Recognition of a flavoprotein C-terminal domain by a nanobody

The target was a fumarate reductase/succinate dehydrogenase flavoprotein-like C-terminal domain-containing protein from the Patescibacteria group. Its site was mostly helical, with nonpolar side chains lying among polar and charged ones and loops at the border. All structures were computed models, and all binding outcomes were predictions drawn from them rather than measurements.

Target sequence: MIRQQLQKLMWEKVGIVRRRRYLKEALKQIKKWEKQKVEDMELRNMLLVSRLIVESALKRKKSLGCHYVL

Starting nanobody: EVQLAESGGGLVEPGGSLRLSCAASGRFPLIFGMGWGRQAPGKQRELVATITRGEATEYVDSVKGRFTISRDNAKNTVYLQMNSLKPEDTAVYYCNAFAFLGPGRLQLSWGQGTQVTVSS

Structure prediction before any mutation:
């Protein structure tokens, strides 16, 4: 289900490991889910906020050789 | 569990201003961002403003230029400055936080809400 897949994606590619490639992959997948018919309003809100977070992280230039700290 | 405490709502005349505050407390090992939503009578709750941990902000179009979200990183507190208020802004305003609350528990958590009424 999309909710469970979003949780896994955010944990693995956004929350802990911060590589630009993983963030770009996460963004593509979140955008795909946003285009689907998602009737659960909470899930739609979670997808929107997830996209904003990943976009923000991608706009940041290189960190000082550290992981993103969210 | 994340606990969200809103304050700052009230009754104000059109054109007036209010400043909402929301403090997050409790266990939040990985918080991505905070924000505000609102629910007017007879309508669905809508996101209004979001601020990420990286300080990026987003607003719904109807409040752009009038509302400003900001945060105090040291206190896990967000603020919503609402200027040029209109009767259409009347709603219960809810603070939210987007975070992992534990393994596998990604959640958009909501507070109890604070009433904002804009009326002449």

Residues are numbered sequentially along each chain, not by an antibody convention. In the starting design, the binder's CDR1 lay against the target around Gly15, and its CDR2 against Leu52, Ile53 and Ser56. CDR3 covered target Gln7, Met10, Trp11 and the stretch from Asn45 to Ile53. All substitutions were in the binder, and each variant was built on the current lead, initially the starting design.

The predicted effect of Arg53Met + Phe98Val + Gly104His was to reduce target engagement. Phe98 had spanned target Met46, Val49, Ser50 and Ile53, whereas the smaller valine reached only Val49 and Ile53. Met53 found no stable partner, His104 traded a backbone hydrogen bond to target Gln7 for contact with Lys8 and Trp11, and the binder shifted. Lost nonpolar coverage was a plausible cause, though not an isolated one.

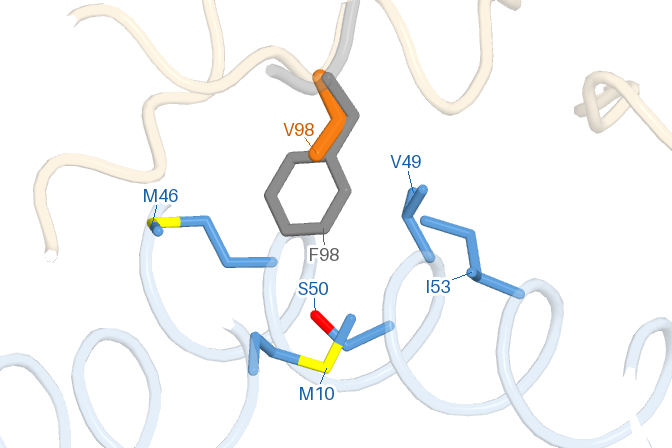
Phe98Val near target Met46, Val49, Ser50 and Ile53, with the old side chain gray, the new one orange and target residues blue. The close-ups each come from a single predicted structure, whose polar contacts are dashed; the discussion ignores those that don't recur across predictions.

In silico, the affinity of Ile31Leu + Arg53Phe was on par with the current lead, which was retained. Neither residue at CDR1 position 31 held the target steadily, and Phe53 gave up only the arginine's glancing contact with target Val69 and Leu70. The pose moved, but these side chains apparently had little to lose.

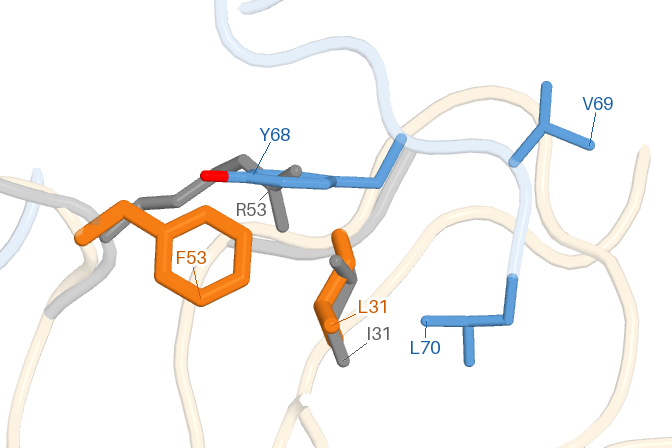
Ile31Leu + Arg53Phe, shown with target Tyr68, Val69 and Leu70.

Against the current lead, Gly33Tyr + Phe98Val lost heavily on predicted affinity. No reliable placement on the target emerged, so the new contacts could not be read. Removing the broad Phe98 ring and putting a bulky one at Gly33, previously without a steady contact, could both have contributed.

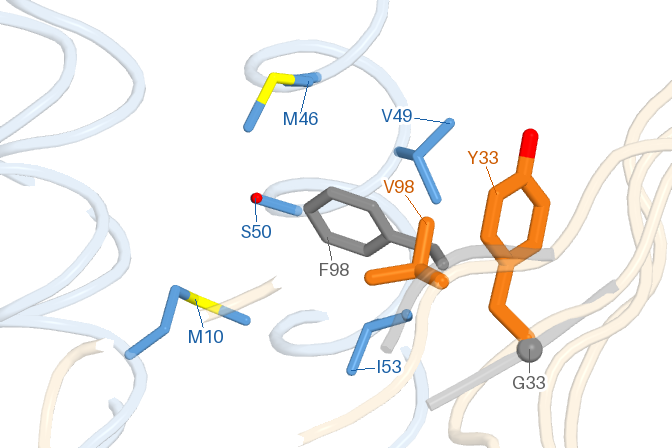
Gly33Tyr + Phe98Val laid onto the earlier design's pose, with target Met10, Met46, Val49, Ser50 and Ile53.

The Gly104Tyr variant was predicted to bind better and became the current lead. This CDR3 glycine had offered a backbone hydrogen bond to target Gln7. Tyrosine instead lay against Lys8, Trp11 and Glu12 and hydrogen-bonded to Glu12, suiting a patch that combined an aromatic surface with a carboxylate. Binder Pro103 also gained contact with Trp11, and binder Leu108 and Trp110 with target Glu42, although some contacts elsewhere lapsed.

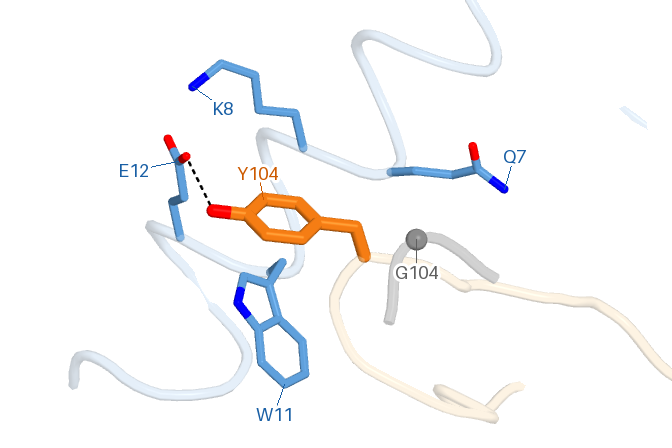
Gly104Tyr beside target Gln7, Lys8, Trp11 and Glu12.

Next came Leu108Val, which was predicted to hurt binding. Leucine had rested on target Glu42 and Met46, which the shorter valine only grazed, and the hydrogen bond from binder Trp110 to Glu42 disappeared. This CDR3 position appeared to need more reach than valine supplied.

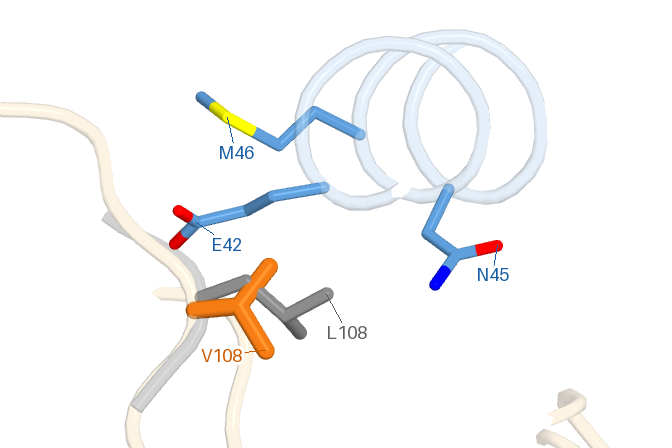
Leu108Val beside target Glu42, Asn45 and Met46.

With Ile31Val + Phe98Pro + Phe100Glu, the hold on the target was expected to weaken greatly. Pro98 lost target Met46 and Ser50, while Glu100 kept Trp11 but lost Met10. Position 31 gave up only a faint contact. Stripping both CDR3 rings and bringing a charge to a nonpolar surface probably accounted for much of the decline.

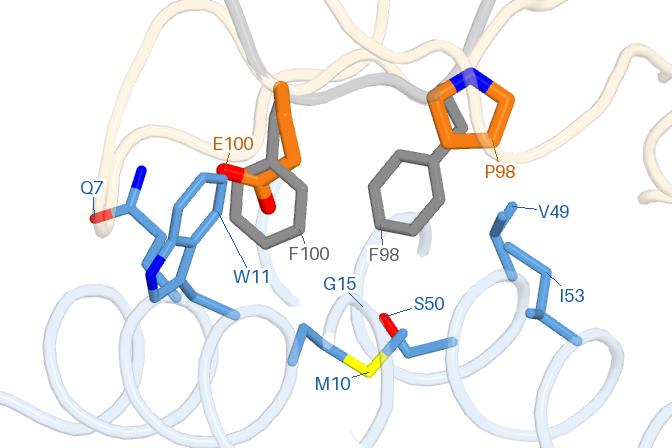
Phe98Pro and Phe100Glu with target Met10, Trp11, Val49, Ser50 and Ile53.

The modeled effect of Leu30Arg + Gly33Ala was improved engagement, and both CDR1 substitutions entered the current lead. Alanine's methyl group reached target Ile53, where glycine had made no lasting contact, while Arg30 touched Gly15 more lightly than leucine had. The added nonpolar contact was the more evident explanation, but neither substitution was tested alone.

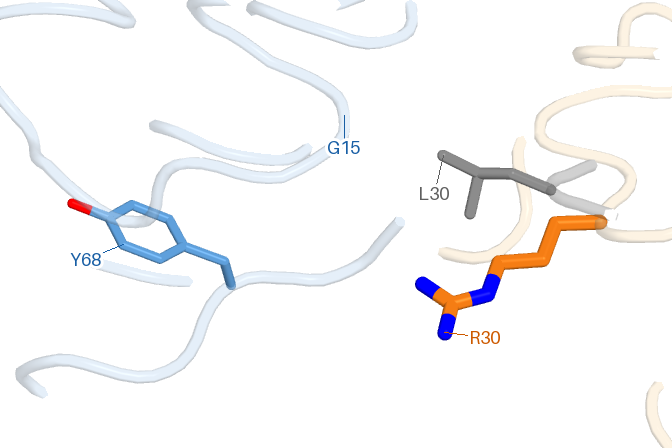
Leu30Arg with target Gly15 and Tyr68.

For Gly54Val + Phe100Tyr, computed affinity declined relative to the current lead. In CDR2, Val54 met target Arg60 where glycine had skimmed Ser56. Tyr100 hydrogen-bonded to the backbone of target Met10 and Trp11 but lost the phenylalanine's packing against Met10. The new bonding may not have repaid the cost of burying a hydroxyl, although the valine could also have been responsible.

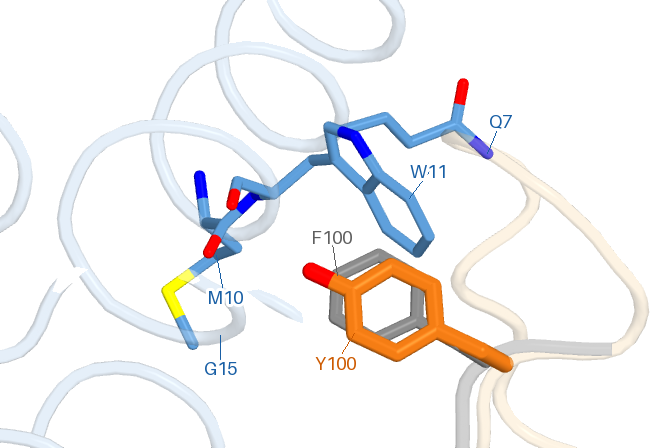
Phe100Tyr beside target Gln7, Met10, Trp11 and Gly15.

Thr52Ser + Arg53Asp + Ala56Gly tied with the current lead on predicted affinity and was not carried forward. Asp53 formed a salt bridge with target Arg18, replacing the arginine's hydrogen bond to the Leu70 backbone. Ser52 kept the hydrogen bond to target Ser56 but no longer packed against it, and Gly56 bonded to that serine through its backbone. Binder Arg30 also came close to the like-charged Arg18, so gains and losses may have canceled.

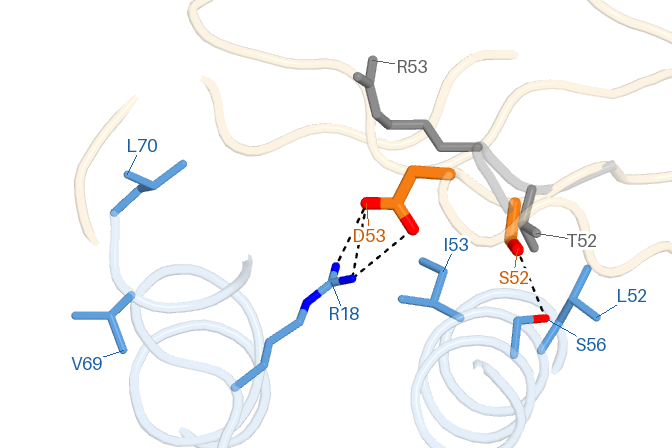
Thr52Ser and Arg53Asp with target Arg18, Leu52, Ile53, Ser56 and Leu70.

The Ala33Leu + Pro103Ser + Tyr104Ile variant was predicted to bind far worse. Ile104 abandoned target Lys8, Trp11 and Glu12 and merely brushed Gln7, while Ser103 loosened the proline's contact with Trp11. Leu33 added target Val49, but CDR2 contacts with target Leu52 were lost. Uncovering Trp11 probably mattered, and the larger residue at 33 may have displaced its neighbors.

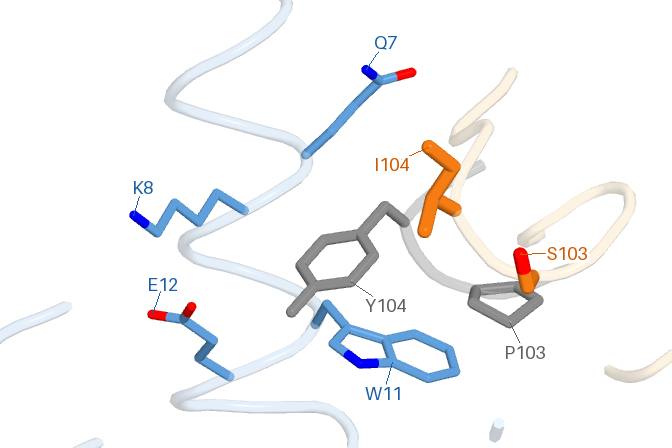
Pro103Ser and Tyr104Ile beside target Gln7, Lys8, Trp11 and Glu12.

Next came Phe32Gly + Leu108Ile, which left predicted binding about the same and the current lead in place. Gly32 kept only a trace of the ring's contact with target Ile53 and Leu70. Ile108 settled against Asn45 and Met46, which leucine had touched only lightly in this lead, and binder Phe100 picked up Leu70. Either the ring at 32 was dispensable or these gains offset its removal.

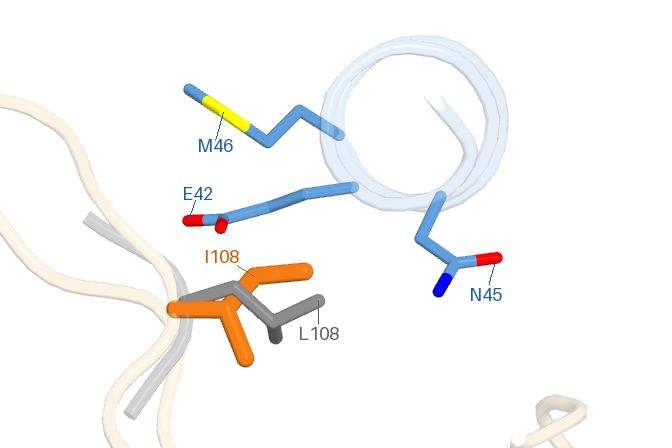
Leu108Ile beside target Glu42, Asn45 and Met46.

With Phe32Leu + Arg53Asp + Gly54Ala, binding was expected to strengthen, and this variant became the current lead. Leu32 kept target Ile53 while releasing Leu70. Asp53 again exchanged the bond to the Leu70 backbone for a salt bridge with Arg18, and Ala54 rested against target Ser56 and Arg60. Binder Phe100 and Leu108 gained Gly15 and Met46, respectively, suggesting a better fit across the site.

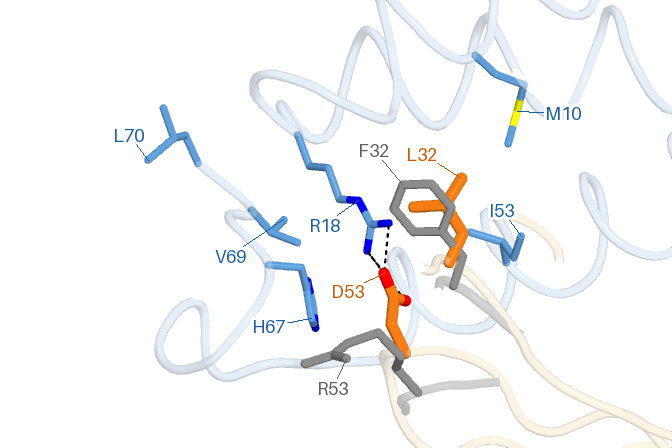
Phe32Leu and Arg53Asp with target Met10, Arg18, Ile53 and Leu70.

The predicted effect of Leu32His + Tyr104Phe was reduced engagement. His32 kept target Ile53 and added a hydrogen bond to Arg18, but the new Phe100 and Leu108 contacts vanished. Phe104 still covered target Lys8 and Trp11 yet, lacking a hydroxyl, lost Glu12. This suggested a role for the tyrosine's hydrogen bond, though the histidine may have shared the cost.

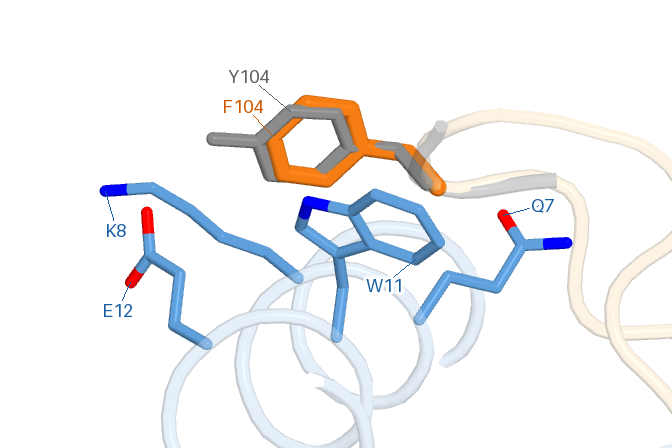
Tyr104Phe beside target Gln7, Lys8, Trp11 and Glu12.

In silico, the affinity of Leu32Phe fell below that of the current lead. The restored ring touched target Gly15 as well as Ile53, but binder Phe100 lost Gly15, Thr52 its packing against target Ser56, and Leu108 its contact with Met46. This single reversion showed that leucine was favored here, perhaps because it left room for Phe100.

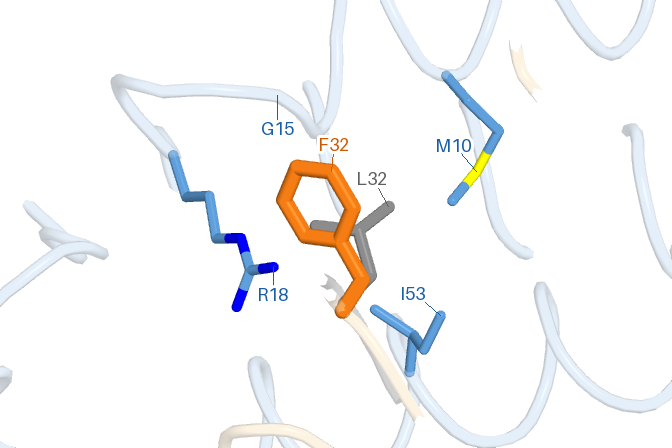
Leu32Phe with target Met10, Gly15, Arg18 and Ile53.

Against the current lead, Leu106Tyr lost on predicted affinity. The CDR3 tyrosine preserved leucine's contacts with target Gln7 and Met10, and added Trp11 and a hydrogen bond to the Met10 backbone. However, binder Phe100 lost Met10, Phe98 lost Ser50, and the salt bridge from Asp53 to target Arg18 broke. The larger side chain seemed to make its contacts at the expense of others.

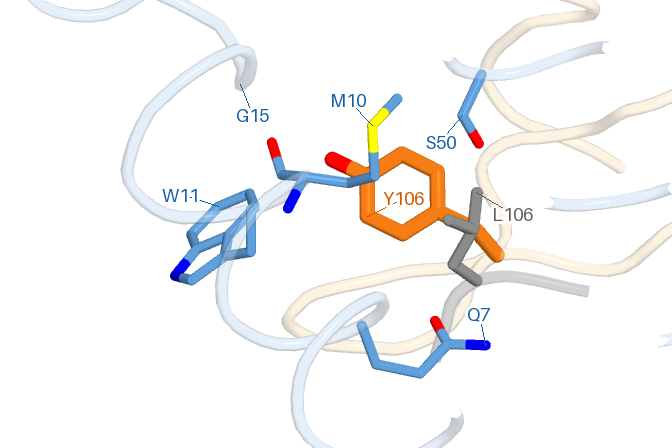
Leu106Tyr with target Gln7, Met10, Trp11, Gly15 and Ser50.

The Asp53Gln variant was predicted to bind worse. The neutral amide could not form the salt bridge with target Arg18 and found no other steady partner. Binder Thr52 and Ala54 also let go of target Ser56, suggesting that the charge pair had helped to seat CDR2.

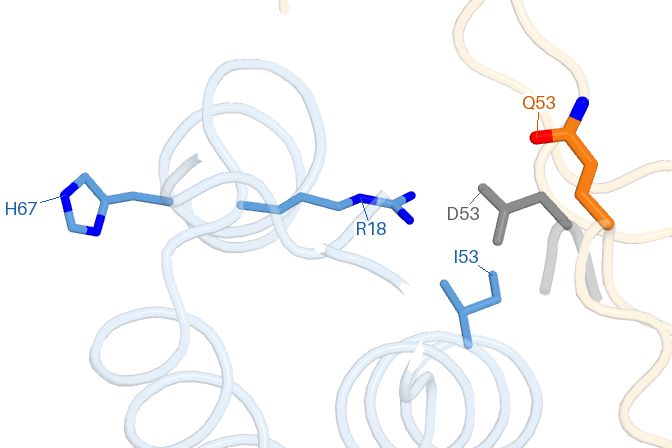
Asp53Gln with target Arg18, Ile53 and His67.

Next came Asp53Glu + Ala54Asp + Tyr104Gly, which was predicted to hurt binding. Glu53 maintained the salt bridge with target Arg18, and Asp54 added another with Arg60 and a hydrogen bond to Ser56. Gly104, however, gave up the tyrosine's hold on Lys8, Trp11 and Glu12. That loss probably outweighed any benefit from the acidic residues, whose own value remained unresolved.

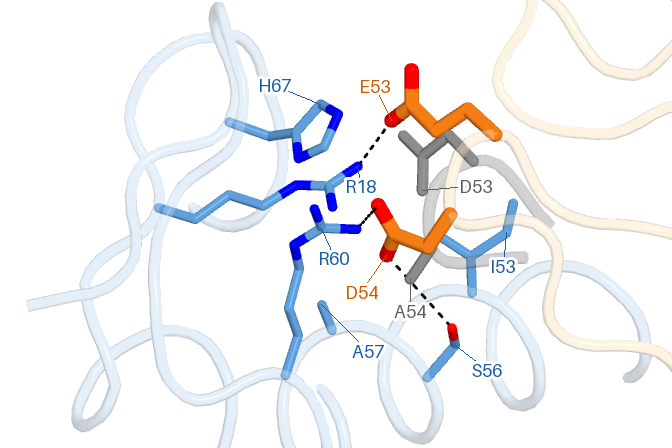
Asp53Glu and Ala54Asp with target Arg18, Ser56 and Arg60.

The best design overall carried Leu30Arg + Phe32Leu + Gly33Ala + Arg53Asp + Gly54Ala + Gly104Tyr. It was predicted to bind far better than the starting nanobody, with a confidently modeled interface.

Final nanobody: EVQLAESGGGLVEPGGSLRLSCAASGRFPRILAMGWGRQAPGKQRELVATITDAEATEYVDSVKGRFTISRDNAKNTVYLQMNSLKPEDTAVYYCNAFAFLGPYRLQLSWGQGTQVTVSS

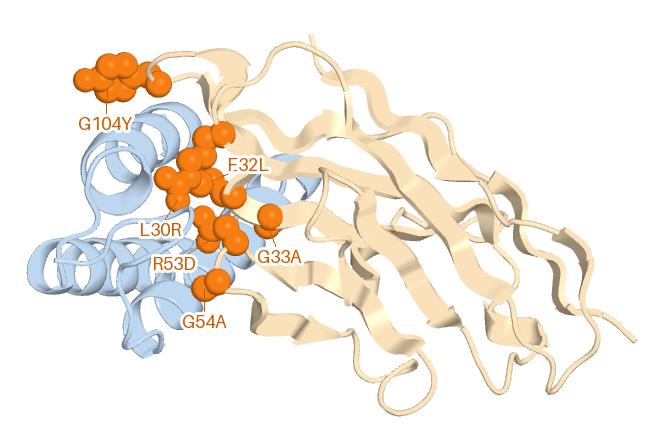
The whole final complex, with the target pale blue, the binder pale orange and the side chains that differ from the start as orange spheres.

The predictions favored a binder that covered this target's nonpolar surfaces and matched the charges at their edges. In CDR3, that meant Tyr104 against target Trp11 and bonded to Glu12, with Phe98 across Met46 to Ile53 and Phe100 over Met10 and Trp11. Both phenylalanines were replaced only in combinations, always with a predicted loss. Leucine was favored over tyrosine at 106 and over valine at 108.

In CDR1 and CDR2, the predictions favored modest nonpolar side chains, Leu32 and Ala33, against target Ile53, and an aspartate at 53 facing Arg18, flanked by Thr52 and Ala54 at Ser56. Arg30 was carried along without evidence of its own benefit and sat near the like-charged Arg18. The changes to avoid were removing the CDR3 rings, neutralizing Asp53, and introducing rings at 32 or 106, where added local contact came with losses elsewhere.